# Fitting a nanobody to the C-deglycosylation enzyme beta subunit

An arginine on one of the target's strands meets a tyrosine, an asparagine and an aspartate from the starting binder, a 115-residue nanobody. The target is the C-deglycosylation enzyme beta subunit from the Terrabacteria group.

Target sequence: MFDRYIVVEDTLKNVPDGVQFGARLPYYRGLGLSMIEAVDVTLDGQSVPPEDVSVTLSGQTYRVPDMEHEPDAVWNFGEVGTVTVRRPAGLPPGEHEVSVRFRLRVSYLPMLLTGQDRKVLRVGT

Starting nanobody: QVQLQESGGGLVQPGGSLRLSCAASGSISSLYSVGWYRQPPGKQREWVATIFDKGDTKYADSVKGRFAISRDNAKNTVYLQMNDLKPEDTAVYYCNADSEYGDSWGQGTQVTVSS

Predicted structure:
């Protein structure tokens, strides 16, 4: 239901040593970061290693592999997290496919929940 | 999950054309998108083109103006018309269907552009 809102339109840009875009949690309420088992990012059909992905939430930056160890941090419902992909050359001008898949472990559920979005975004200036 | 079968690959001379088909085992009208990707020899897979549920299409810059993606909902099939083919278009071409349940990949079809 919330999957189509994960990748935020018009947010793709180059930054020093990387690429950024906005993302929302695909869940109807906020989750602690320790409940997020994976944030799988693909750019132009190429998977990004998790160690090259970080998320900035409310001014704090977390590397994806470190999120499961965060006891108190929360990704709020509707909060746009800034996803940063380490990529020294950035992306060339033009349109690029951005795909994000969350895998969520909600403690009272026996299975992982997944949410995925895929959009084509233009690299902004 | 929908199952996908690509067809239409082959050997073609530079400047030639091919039409790839991606036949789905179920309705493609319920999918978020269907996309084409390719893996050139010795390189990582790269995005080529996507058709979204509303019918809008997007292309990688390297294929704009030469390739056209389309669909036939009645046949549950997505097509990639490839024109003005170049040696650098040589790759295994895969289709991918994106849905609320995740994505599915076909097995791929080889396209070789050689003089």
């Amino acid at each position: 239901m919330f999957d189509r809102y994960i990748v935020v339109e018009d947010t793709l840009k180059n930054v020093p040593d990387g690429v950024q875009f906005g993302a929302r949690l695909p869940y109807y309420r906020g989750l602690g970061l320790s409940m997020i088992e994976a944030v799988d990012v693909t750019l132009d059909g190429q998977s990004v290693p998790p160690e090259d992905v970080s998320v900035t939430l409310s001014g704090q930056t977390y590397r994806v592999p470190d999120m499961e160890h965060e006891p108190d941090a929360v990704w709020n419902f509707g909060e746009v997290g800034t996803v940063t992909v380490r990529r020294p050359a950035g992306l060339p001008p033009g349109e690029h496919e951005v795909s994000v898949r969350f895998r969520l472990r909600v403690s009272y559920l026996p299975m992982l929940l997944t949410g995925q979005d895929r959009k084509v975004l233009r690299v902004g200036t | 999950q929908v199952q996908l079968q690509e067809s239409g690959g082959g050997l073609v001379q530079p400047g030639g054309s091919l039409r790839l088909s991606c036949a789905a085992s179920g309705s493609i009208s319920s999918l978020y998108s269907v996309g084409w990707y390719r893996q050139p020899p010795g390189k990582q897979r790269e995005w080529v083109a996507t058709i979204f549920d509303k019918g809008d299409t997007k292309y990688a810059d390297s294929v704009k103006g030469r390739f056209a993606i389309s669909r036939d909902n009645a046949k549950n099939t997505v097509y990639l018309q490839m024109n003005d083919l170049k040696p650098e278009d040589t790759a295994v071409y895969y289709c991918n269907a994106d849905s609320e349940y995740g994505d599915s990949w076909g097995q791929g079809t080889q396209v070789t552009v050689s003089s």

That arginine is R118. Across the site, target E97 hydrogen-bonds to binder Y37 and T50, target E95 pairs with binder K58 and K64, and target V120 lies against binder W47, F52 and K58. Numbering is sequential along each chain, without an antibody scheme.

All structures and binding changes here are computed predictions, not measurements. Each round makes swaps in the template, the best design so far.

## Round 1: Y32->W and D103->N

Problem: If we make Y32->W and D103->N, do we lose affinity?

Solution: Yes, predicted affinity falls sharply. In the template, Y32 in CDR1 rests on target R4, and D103 in CDR3 forms a salt bridge with target R118. The variant cannot be placed reliably, and either the larger ring or the lost charge could be responsible.

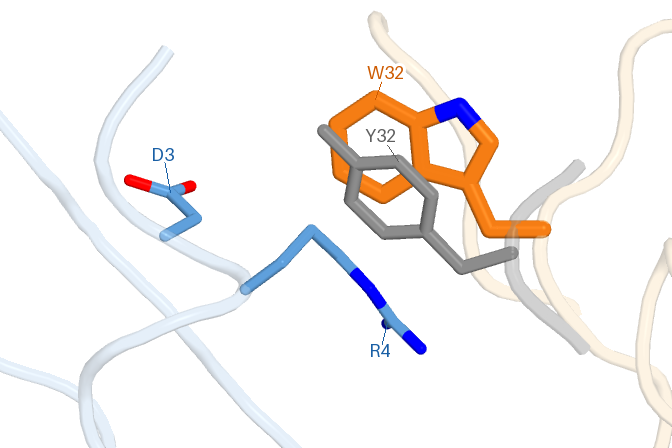
Y32->W overlaid on the template's pose near target D3 and R4, with the old side chain gray, the new one orange and target residues blue. Dashes in these pictures mark polar contacts in a single prediction; only those that persist from model to model count as bonds in the text.

## Round 2: Y32->V

Problem: Does Y32->V weaken binding?

Solution: Yes, predicted binding is far weaker, with no dependable pose. A short, branched valine probably cannot replace the broad ring lying against target R4.

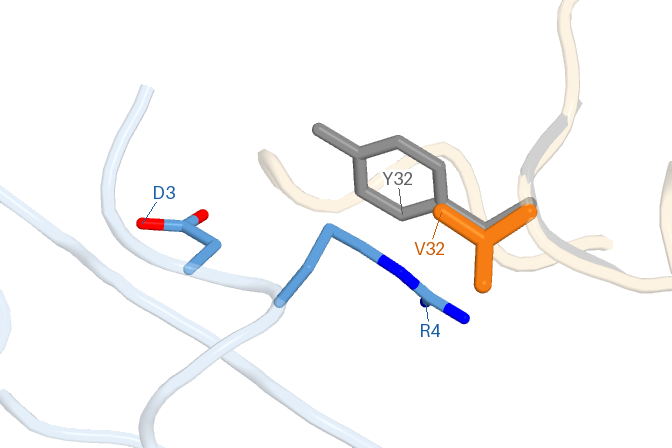
Y32->V overlaid on the template's pose, with target D3 and R4.

## Round 3: D103->H

Problem: I'm deciding whether to order the D103->H variant. Does it bind better or worse than the template?

Solution: Much worse, by prediction. Its placement is uncertain, but histidine lacks the negative charge that pairs with target R118, suggesting that this salt bridge matters.

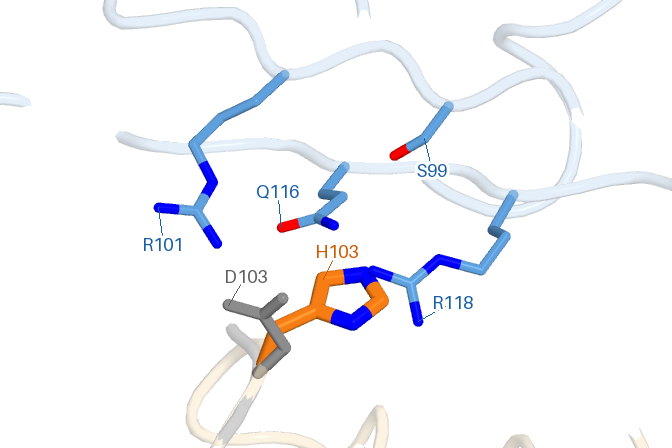
D103->H overlaid on the template's pose, with target S99, R101, Q116 and R118.

## Round 4: Y32->W and D98->S

Problem: What's the verdict on Y32->W with D98->S?

Solution: Unfavourable, with far weaker predicted binding. Binder Y32 leans on target R4, while D98 in CDR3 only grazes target Q116 and R118. No reliable complex emerges, and the swaps' effects cannot be separated.

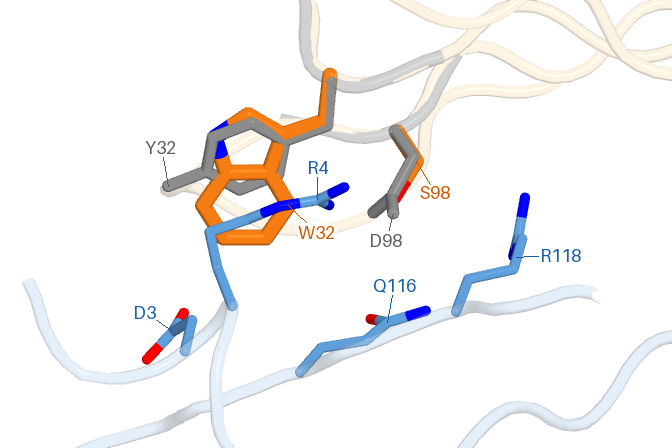
Y32->W and D98->S overlaid on the template's pose, with target D3, R4, Q116 and R118.

## Round 5: S33->N

Problem: Hypothetically, would S33->N make this binder worse or better?

Solution: Far worse in the prediction, which settles on no pose. S33 in CDR1 hardly reaches target R118, so its contacts don't explain so large a loss.

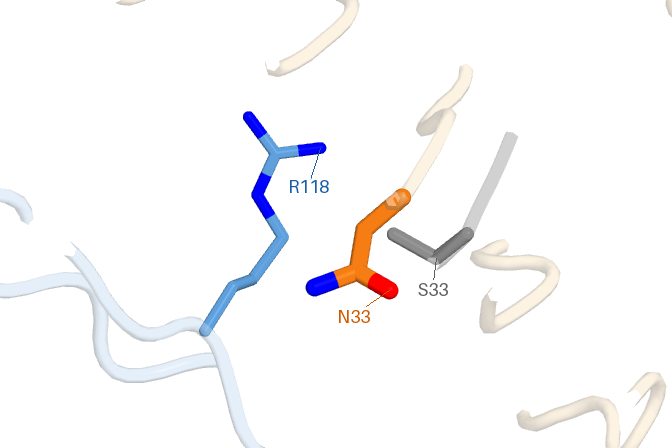
S33->N beside target R118.

## Round 6: T50->V

Problem: If we make T50->V, do we lose affinity?

Solution: Yes, computed affinity drops steeply. T50 in CDR2 hydrogen-bonds to target E97, whereas the variant has no trustworthy placement. Valine replaces the hydroxyl with a methyl, probably a poor neighbour for a carboxylate.

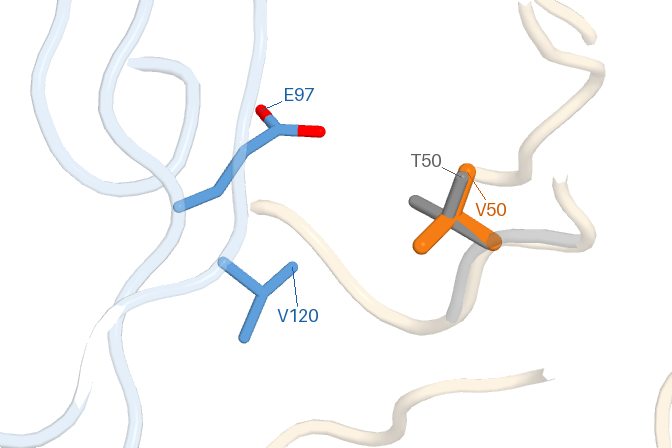
T50->V overlaid on the template's pose, with target E97 and V120.

## Round 7: T50->S

Problem: Does T50->S weaken binding?

Solution: No, it strengthens predicted binding, and S50 joins the template. The hydrogen bond to target E97 fades to a light touch, and binder K58 stops packing against target E95, though their salt bridge remains. These contacts don't explain the gain; perhaps a smaller, still polar residue fits more easily.

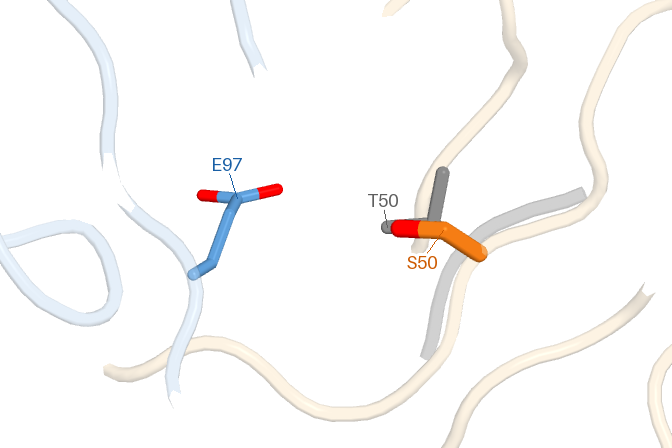
T50->S beside target E97.

## Round 8: D98->N

Problem: Does the D98->N variant bind better or worse than the template?

Solution: Worse; modelled binding drops greatly. In the updated template, D98 forms a salt bridge with target R4. Asparagine has a similar shape yet yields no reliable pose, which points to the missing charge.

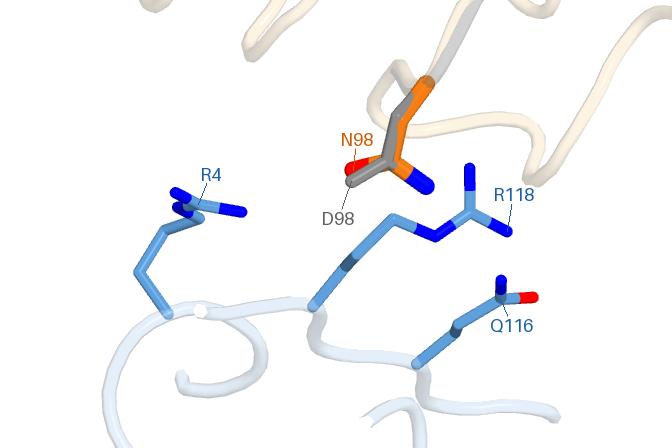
D98->N overlaid on the template's pose, with target R4, Q116 and R118.

## Round 9: K58->Y

Problem: What's the verdict on K58->Y?

Solution: Unfavourable, with much weaker binding expected. K58 in CDR2 forms a salt bridge with target E95 and lies against target V120. The variant's position is unresolved; tyrosine removes the charge and may be too bulky here.

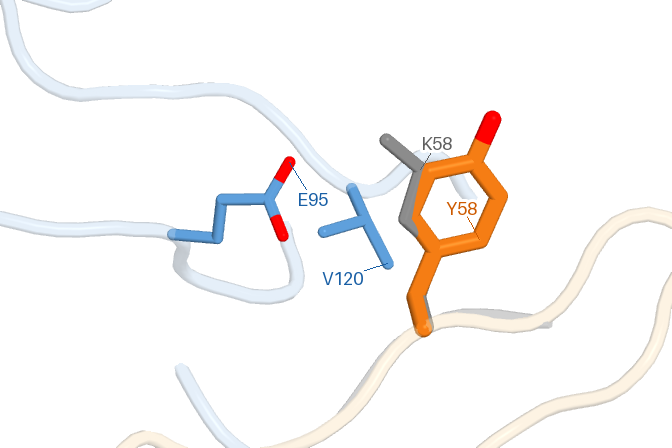
K58->Y overlaid on the template's pose, with target E95 and V120.

## Round 10: D98->H

Problem: Would D98->H make binding worse or better?

Solution: Far worse, as modelled, leaving no convincing pose. Histidine cannot offer target R4 a negative partner, again suggesting a need for the acid.

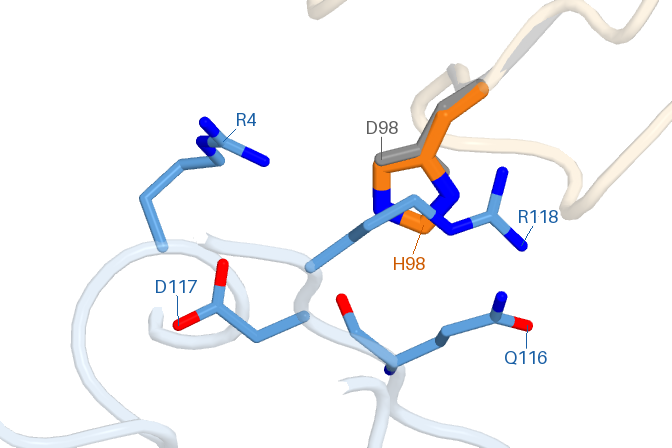
D98->H overlaid on the template's pose, with target R4, Q116, D117 and R118.

## Round 11: N96->G

Problem: If we make N96->G, do we lose affinity?

Solution: Yes, predicted affinity falls a long way. N96 in CDR3 hydrogen-bonds to target R118, and the variant cannot be placed with confidence. Glycine removes the side chain and may also loosen the loop's base.

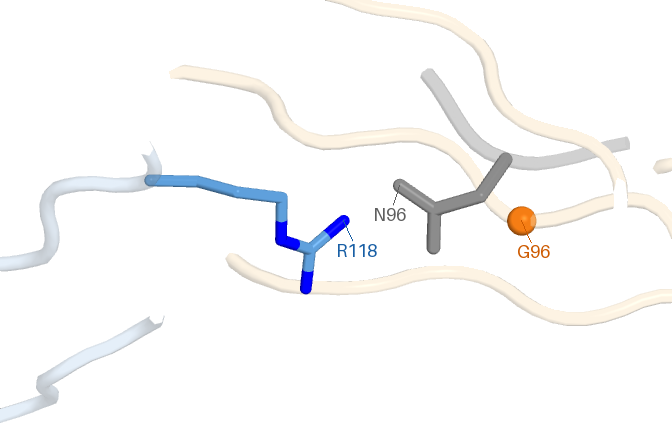
N96->G beside target R118.

## Round 12: D103->S

Problem: Does D103->S weaken binding?

Solution: Yes, it is predicted to. The salt bridge with target R118 gives way to faint contact with target Q116 and R118. Serine is probably a poor substitute because it is short and uncharged.

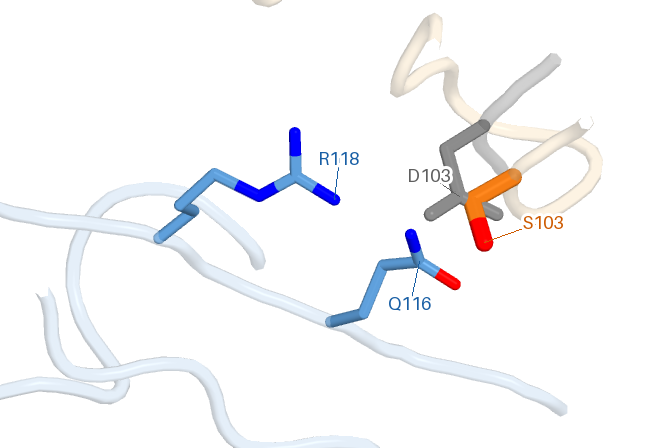
D103->S beside target Q116 and R118.

## Round 13: Y32->F and D98->N

Problem: I'm considering ordering Y32->F with D98->N. Does it bind better or worse than the template?

Solution: Much worse, by prediction, with no settled pose. Both positions contact target R4 in the template. D98->N alone already causes a large loss, so this says little about the hydroxyl of binder Y32.

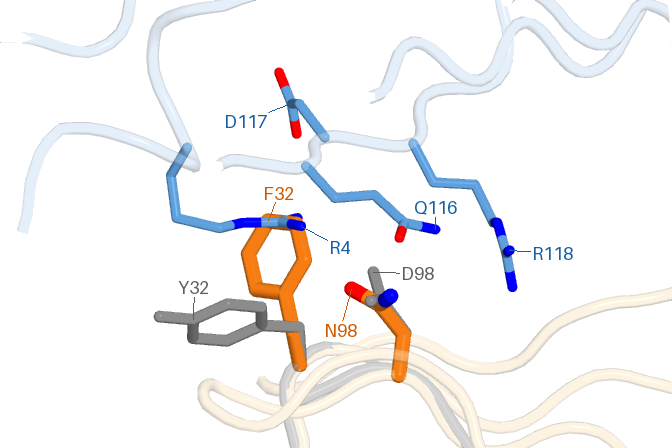
D98->N and Y32->F overlaid on the template's pose, with target R4, Q116, D117 and R118.

## Round 14: G102->K

Problem: What's the verdict on G102->K?

Solution: Unfavourable, with weaker computed binding. This CDR3 position skims target Q116 before and after. Elsewhere, binder Y32 gains a hydrogen bond to target R118's backbone, binder D98 a salt bridge with R118, and binder E100 packing against target M1. Those gains don't explain the loss, though added positive charge may be unwelcome near the target's arginines.

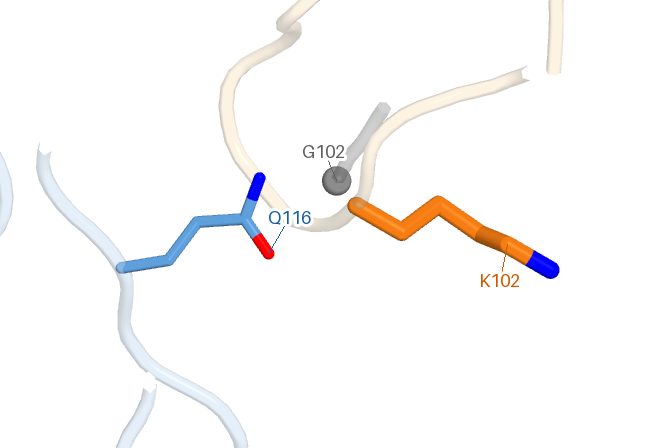
G102->K beside target Q116.

## Round 15: D98->Q

Problem: Hypothetically, would D98->Q make binding worse or better?

Solution: Far worse in the prediction, with no dependable placement. Glutamine is longer and neutral, so losing the salt bridge to target R4 is again a likely cause.

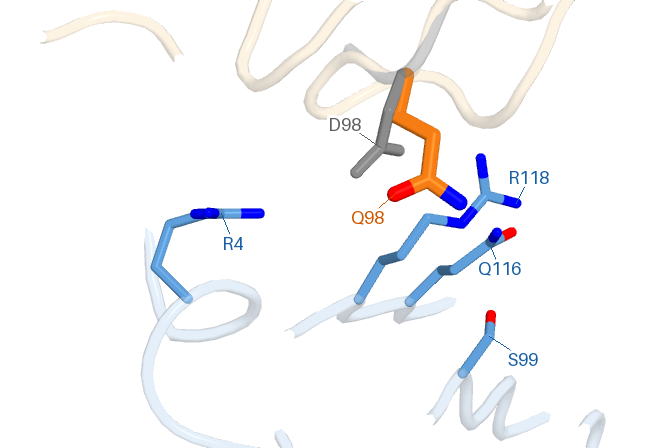
D98->Q overlaid on the template's pose, with target R4, S99, Q116 and R118.

## Round 16: F52->Y and G102->N

Problem: If we make F52->Y and G102->N, do we lose affinity?

Solution: No, we gain predicted affinity, and both swaps enter the template. Y52 in CDR2 keeps an aromatic ring against target V120, while binder N102 brushes target R101 as well as Q116. Binder D98 gains a salt bridge with target R118, and binder D103 a hydrogen bond to target Q116. CDR3 may be better seated, but neither swap can be credited alone.

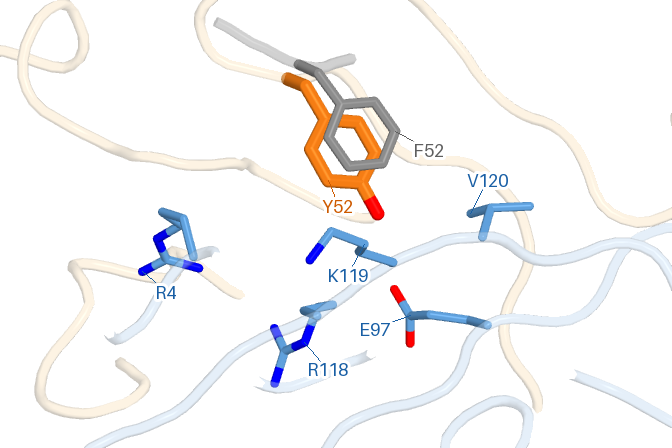
F52->Y with target R4, E97, R118, K119 and V120.

## Round 17: K58->H

Problem: Does K58->H weaken binding?

Solution: No, modelled binding strengthens, and H58 is carried forward. Histidine trades the salt bridge with target E95 for a hydrogen bond and packing, while staying against target V120. Lysine's charge thus seems dispensable, and a compact polar ring may fit where tyrosine does not.

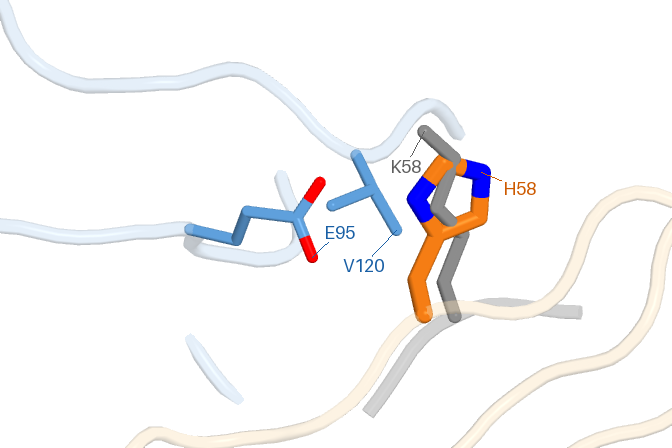
K58->H beside target E95 and V120.

## Round 18: Y32->Q and H58->G

Problem: Does a variant with Y32->Q and H58->G bind better or worse than the template?

Solution: Worse; predicted binding drops heavily. The template's Y32 lies against target R4 and R118 and hydrogen-bonds to target D117 and the R118 backbone, while its H58 engages target E95 and V120. Removing both rings leaves no credible pose, and either loss could be responsible.

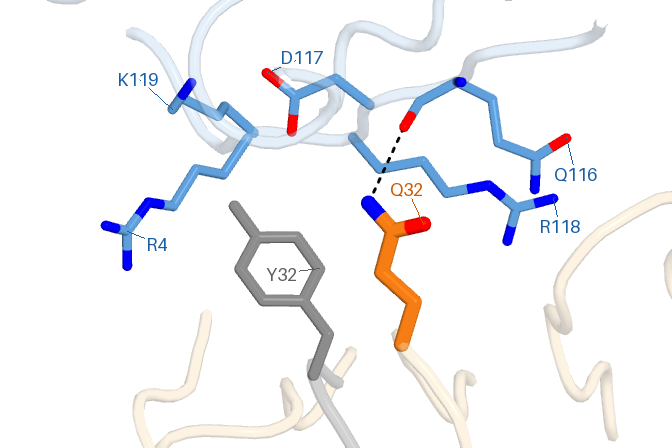
Y32->Q with target R4, Q116, D117, R118 and K119.

## The resulting design

The best design comes from round 17 and carries T50->S, F52->Y, K58->H and G102->N. It is predicted to bind far better than the starting nanobody, with a confidently modelled interface.

Final sequence: QVQLQESGGGLVQPGGSLRLSCAASGSISSLYSVGWYRQPPGKQREWVASIYDKGDTHYADSVKGRFAISRDNAKNTVYLQMNDLKPEDTAVYYCNADSEYNDSWGQGTQVTVSS

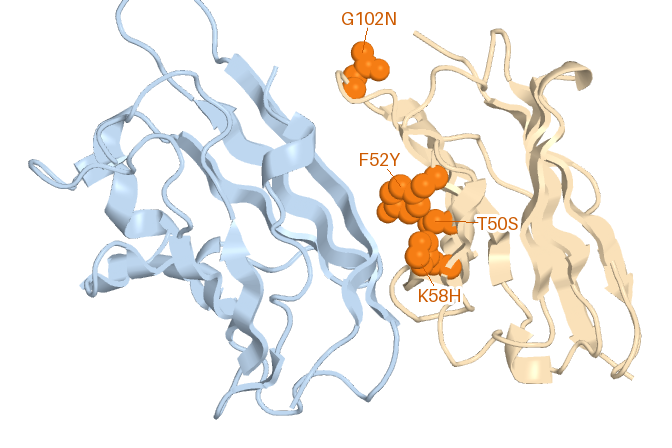
The final complex, with the target pale blue, the binder pale orange and side chains that differ from the start as orange spheres.

## What this target wants

The predictions favour acids facing the target's arginines: binder D98 and D103 pair with R118, and binder D53, never varied, pairs with R4. They also favour rings, with binder Y32 against those arginines, Y52 on target V120, and the compact H58 against target E95 and V120. Binder position 50 does best with a small, polar serine beside target E97.

The binder's framework residues Y37, Q44, R45 and W47 also carry the interface, chiefly against the target's D44–Q46 loop and E97, though no swap tests them.

The predictions argue against neutralising binder D98 or D103, and against valine at 32 or 50, asparagine at 33, tyrosine at 58, glycine at 96 and lysine at 102.